What is the target? It is RimM, a bacterial protein that helps mature the small ribosomal subunit, and the sequence shown may be one domain of it. The binder is a 73-residue miniprotein. All structures and binding effects described here come from computation; nothing has been measured.

Target sequence: MSDLICVGSVAGSFGVRGEVRLKSFCAVPEDIEMYSPLTDESGTARYPIVLTRAIKNGFAAHLGGVETKEEADALKGLRLYTQRDRLPSLPDDEFYHTDLIGLEVFDTGGTLLGKVISVQNHGAADLLEIGGAGLKSPVLLPFTQAAVPTVDLEQRRIVADPPEGLF

Starting binder, the first parent sequence: SPILRGRFSDGREFELDVERRRLTGSDPNGELEFDDTFSSEAELREFLEDYLDEFFSEEDIEAILRFFREYAR

What does the site look like? It is rich in positive charge: the target's R21, K23, R53, K56, K69 and K76 all lie at or near the interface. Between them sit the nonpolar F14, V16 and I55 and the polar N57. The binder meets this surface with a strand and loop (residues 32 to 40) and a helix (42 to 51), both rich in acids. Each trial makes one edit to the current parent sequence, and an edit is carried forward only if the prediction improves.

### Trial 1: F47I

What happens when the aromatic F47, on the binder's helix, becomes the smaller I47? In the starting model F47 packs against the target's R21.

The modelled interface improves, and I47 joins the parent sequence. I47 makes only slight contact with R21, while the binder's D50 now packs there. D36 trades its salt bridge with R21 for a hydrogen bond to S13, and Y51 loses its hydrogen bond to R21. Perhaps the smaller side chain gives R21 and the acids around it more room.

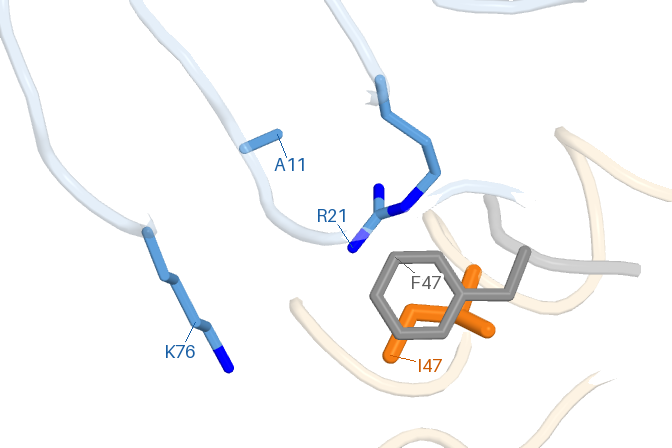
F47I in close-up, with the old side chain in gray, the new one in orange and the target's A11, R21 and K76 in blue. The close-ups each come from a single predicted structure, whose polar contacts are dashed; some don't hold up in repeat predictions, and the text doesn't count them.

### Trial 2: A42K

Can a long, positive side chain serve at A42, at the start of the helix, where the small alanine rests against the target's E164?

The edit is computed to be neutral, so A42 stays. K42 forms a salt bridge with the target's D161 and touches P163 and E164, but it also sits near K23, another positive charge. Attraction and repulsion may roughly cancel.

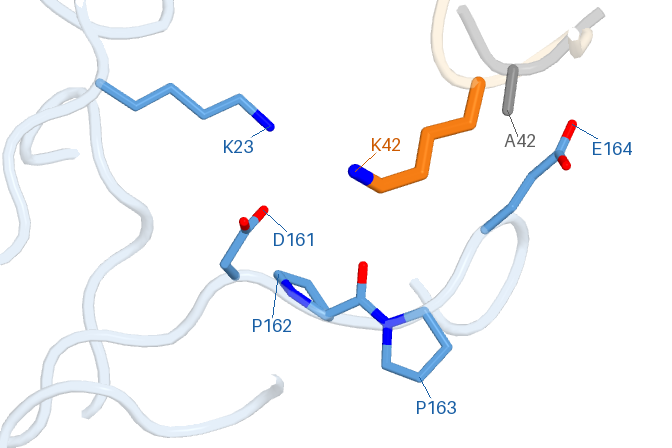
A42K in close-up, with the target's K23, D161, P162, P163 and E164.

### Trial 3: E33D

Does a shorter acid change anything at E33, a strand residue that only grazes the target's G15 and V16?

It is predicted to be harmless, with no real gain, and E33 stays. D33 rests more fully on V16, while the neighboring L32 moves its contact from V16 to F14. The charge is unchanged and the contacts are largely reshuffled, which fits a flat result.

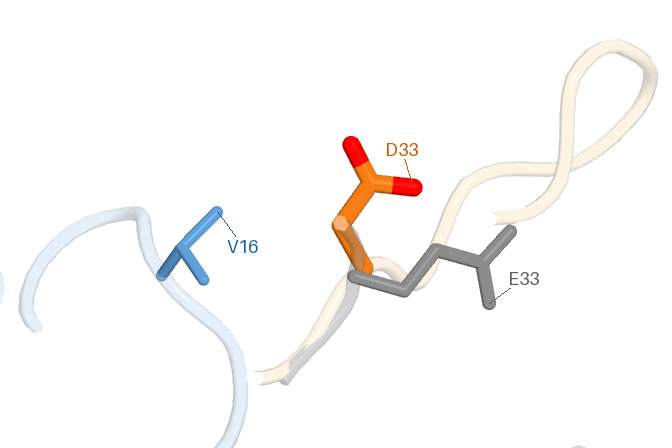
E33D in close-up, with the target's V16.

### Trial 4: D35H

What if D35, in the same strand, becomes histidine? D35 packs against the target's K69, and its backbone hydrogen-bonds to that lysine.

The edit is predicted to be very harmful, and D35 stays. The model no longer places the binder with confidence, so there are no new contacts to read. A likely factor is the loss of a negative charge beside a lysine.

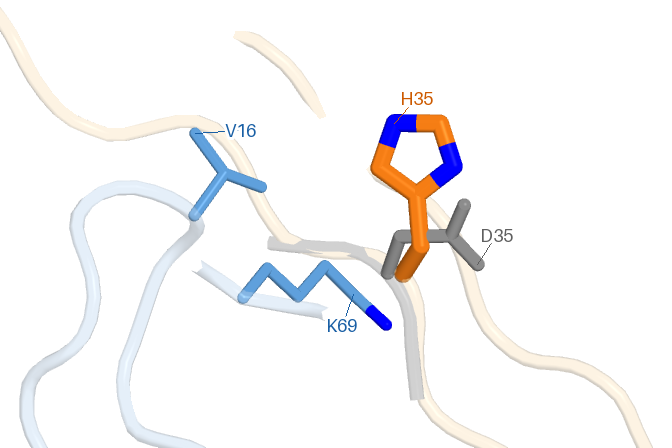
D35H in close-up, with the target's V16 and K69.

### Trial 5: D50E

Will glutamate, with the same charge but a longer side chain, do the work of D50? This helix residue forms a salt bridge with the target's R21, packs on R21, I55 and N57, and hydrogen-bonds to both the side chain and the backbone of N57.

The modelled interaction becomes far weaker, and D50 stays. Again no dependable placement emerges. Since the charge is kept, the extra length is the natural suspect: E50 may not fit where D50 does.

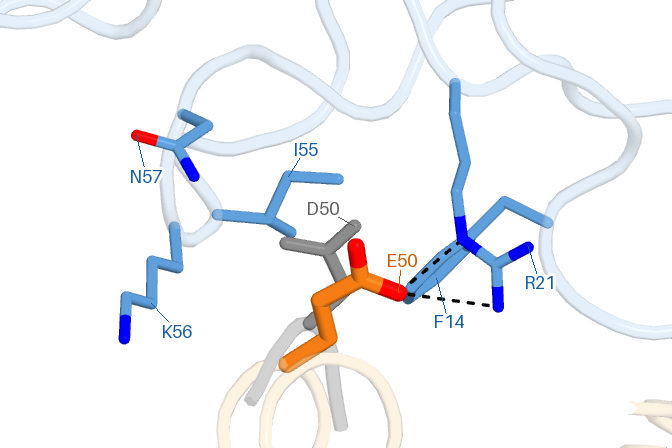
D50E in close-up, with the target's F14, R21, I55, K56 and N57.

### Trial 6: E33H

How does histidine fare at position 33, where E33 still only brushes the target's G15 and V16?

This one is computed to be favorable, and H33 enters the parent sequence beside I47. Yet H33 touches G15 and V16 as lightly as E33 did, and the binder's E54 even loses its salt bridge with R53. The listed contacts do not explain the gain.

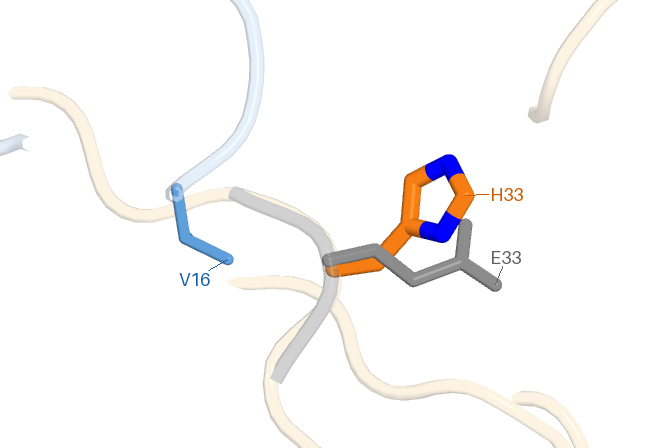
E33H in close-up, with the target's V16.

### Trial 7: F34L

Can leucine replace F34, the next strand residue, which makes only light contact with the target's G15 and V16?

The modelled interface deteriorates sharply, so F34 stays. L34 barely reaches V16. H33 now packs there and E54 regains its salt bridge with R53, but L32 leaves V16, and D36 and E49 lose hydrogen bonds to S13 and N57. Leucine is smaller and lacks the aromatic ring, which may unsettle the strand around it.

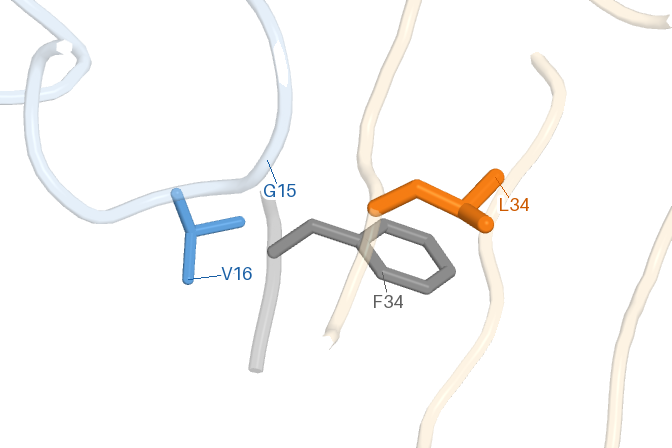
F34L in close-up, with the target's G15 and V16.

### Trial 8: E43L

Is the charge on E43 needed? This helix residue forms a salt bridge with the target's K76.

Removing it is predicted to be harmful, by a wide margin, and E43 stays. L43 has no lasting contact with the target. D35 no longer packs on K69, and E46 loses a salt bridge with K23. A nonpolar side chain cannot pair with the lysine's charge.

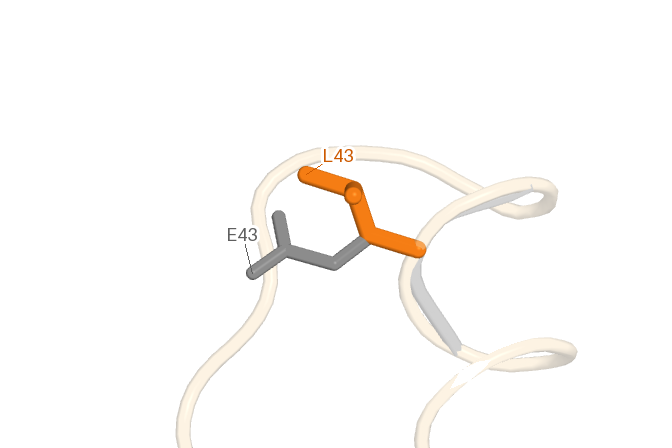
E43L in close-up, the old binder laid onto the new pose, with no target residue near enough to be drawn.

### Trial 9: E43W

Could a large aromatic side chain make up for that charge, replacing E43's salt bridge to K76 with surface contact?

The edit is computed to be strongly unfavorable, and E43 stays. W43 does pack on K76, and new salt bridges join E31 to the target's R17 and E49 to K56. Even so, E46 loses its pairing with K23. Contact with K76 seems a poor substitute for opposite charge.

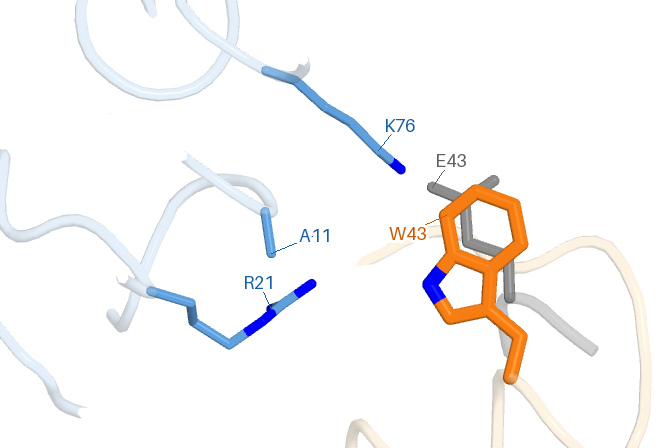
E43W in close-up, with the target's A11, R21 and K76.

### Trial 10: D50Q

What becomes of D50's dense set of contacts with R21, I55 and N57 if the side chain is longer and uncharged?

The modelled interaction gets much weaker, and D50 stays. The whole pose shifts. Q50 packs on the target's F14 and R21 and hydrogen-bonds to R21, but its contacts with I55 and N57 are gone, as is E43's salt bridge with K76. Glutamine is both longer than aspartate and neutral, and either difference could contribute.

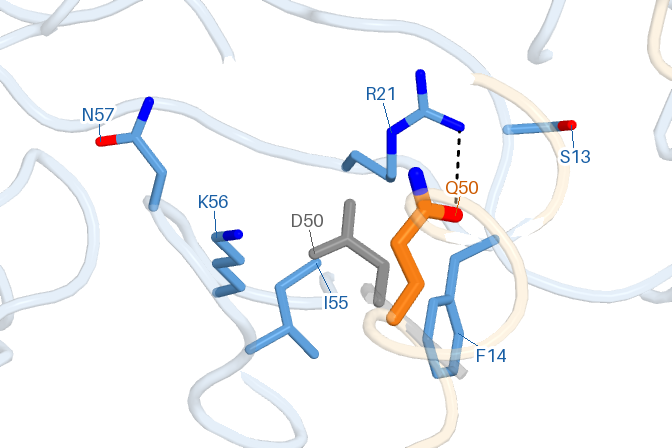
D50Q in close-up, with the target's S13, F14, R21, I55, K56 and N57.

### Trial 11: E49L

Does E49 need to be polar? On the helix, it packs against the target's K56 and hydrogen-bonds to N57.

The prediction falls steeply, marking the edit as harmful, and E49 stays. L49 still packs on K56 but cannot hydrogen-bond to N57 through its side chain. E46 also loses its links to K23 and N57. The missing polarity and charge are the likely cost.

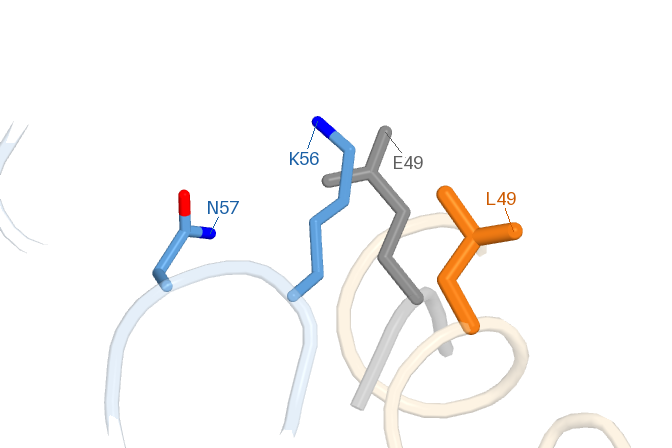
E49L in close-up, with the target's K56 and N57.

### Trial 12: H33F

Would a fully nonpolar ring do better than H33, which lightly touches G15 and V16?

It is predicted to be markedly harmful, and H33 stays. F33 touches the same two residues just as lightly, but L32 comes away from V16 and D36 loses its hydrogen bond to S13. Phenylalanine lacks histidine's polar ring, though the contacts do not show why that matters here.

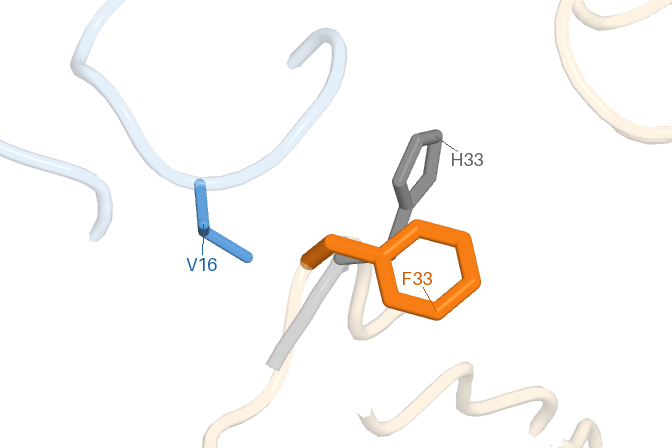
H33F in close-up, with the target's V16.

### Trial 13: E46Y

Can tyrosine stand in for E46, which forms a salt bridge with the target's K23 while its backbone hydrogen-bonds to N57?

The modelled interface gets far worse, and E46 stays. Y46 packs on A11, K23 and N57 and keeps the backbone hydrogen bond, so it touches plenty. What it lacks is the negative charge to pair with K23, a probable reason for the drop.

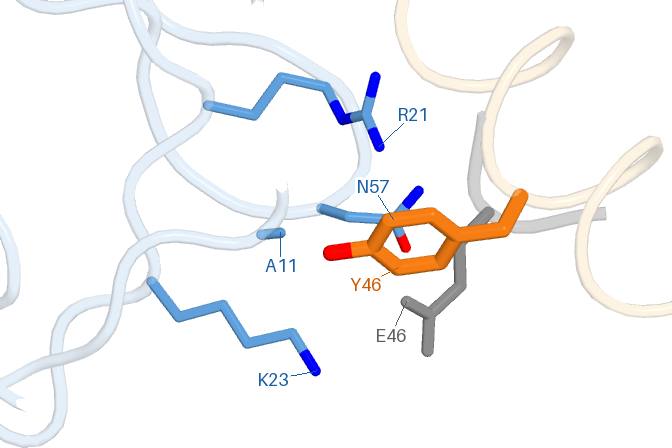
E46Y in close-up, with the target's A11, R21, K23 and N57.

### Trial 14: E46I

And if E46 gives up both its charge and its polarity?

This is computed to be heavily unfavorable, and E46 stays. I46 only skims the target's R21, N57 and E164, and both the salt bridge and the backbone hydrogen bond disappear. As with tyrosine, nothing is left to answer the charge of K23.

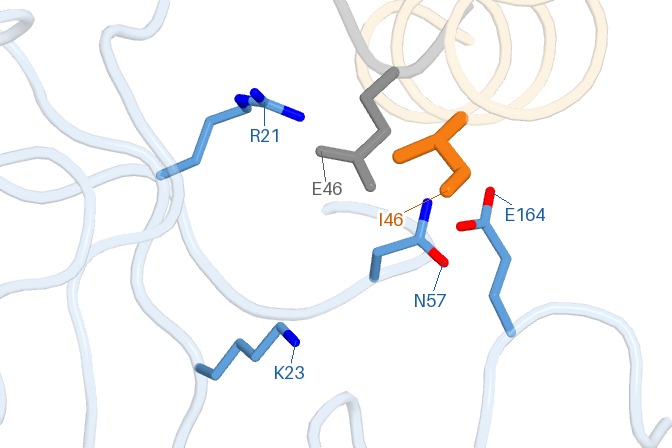
E46I in close-up, with the target's R21, K23, N57 and E164.

### Trial 15: D36S

Is every acid on the strand worth having? D36 hydrogen-bonds to the target's S13 but also sits near D73, a like charge.

Here the modelled interaction gets stronger, and S36 joins I47 and H33 in the parent sequence. S36 makes only faint contact with S13, while E54 recovers its salt bridge with R53. Relief from the repulsion at D73 is a plausible reason.

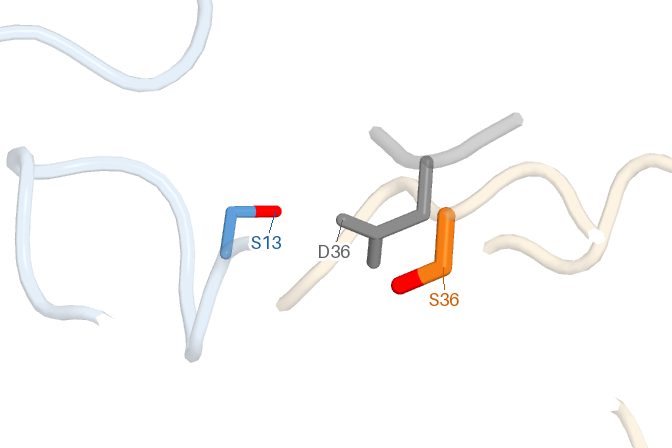
D36S in close-up, with the target's S13.

### Trial 16: A42E

Position 42 has seen a positive charge; what about a negative one, in place of the alanine that packs on the target's E164?

The edit is predicted to be neither helpful nor harmful, and A42 stays. E42 still packs on E164 despite the like charge, and the backbone of T37 gains a hydrogen bond to K76. The two effects may offset each other.

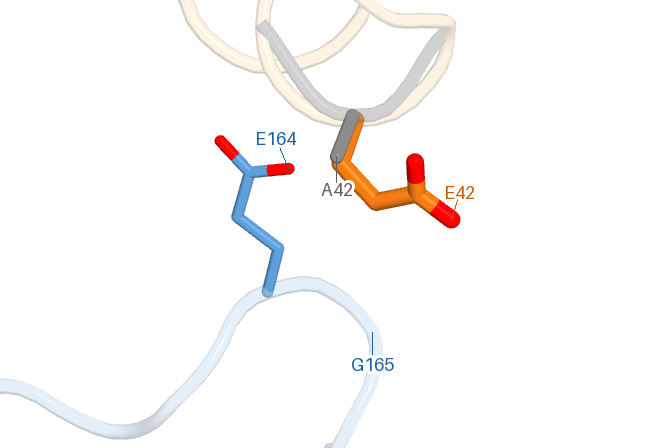
A42E in close-up, with the target's E164 and G165.

### Trial 17: F38Q

Can F38, at the end of the strand, become polar, given that it scarcely meets the target's K76?

The edit is predicted to be severely harmful, and F38 stays. The binder loses any confident placement. With so little target contact to lose, the damage may lie within the binder itself, where a large nonpolar ring gives way to a polar side chain.

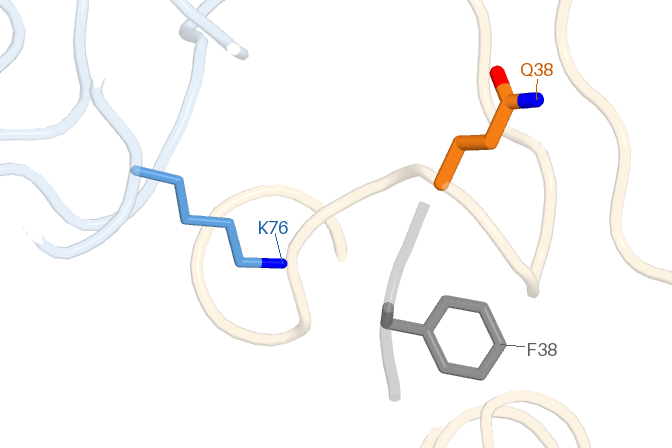
F38Q in close-up, the variant laid onto the earlier design's pose, with the target's K76.

### The design that results

Which sequence comes out best? It is the starting binder with F47I, E33H and D36S, and its modelled interaction is much stronger than the starting one.

Final binder: SPILRGRFSDGREFELDVERRRLTGSDPNGELHFDSTFSSEAELREILEDYLDEFFSEEDIEAILRFFREYAR

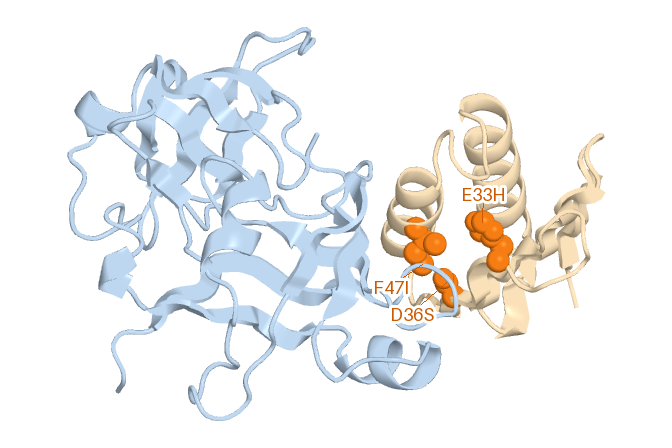
The whole final complex, with the target in pale blue, the binder in pale orange and the side chains that differ from the start as orange spheres.

### What this target wants

Where do the predictions place the weight? Mostly on acids along the helix: E43 facing K76, E46 facing K23, E49 at K56 and N57, and D50 at R21 and N57. Every replacement tried at these positions is strongly unfavorable, including nonpolar and aromatic ones that still touch the target. At position 50 even glutamate fails, so length appears to matter as well as charge. On the strand, aspartate is favored over histidine at position 35, beside K69.

Is more negative charge always better? No: serine is favored over aspartate at position 36, close to the target's D73. That gain comes without the hydrogen bond to S13, so losing this bond cannot by itself explain the failed edits that also lose it.

What of the rest? L32 on V16 and Y51 on F14 supply nonpolar contact in the final model, though neither was varied. F34 and F38 are best left alone despite touching little. Position 47 favors isoleucine over phenylalanine, position 42 tolerates either charge without gain, and position 33 favors histidine over glutamate or phenylalanine, for reasons the contacts leave open. Above all, the predictions advise against trading a well-paired acid for a greasy side chain.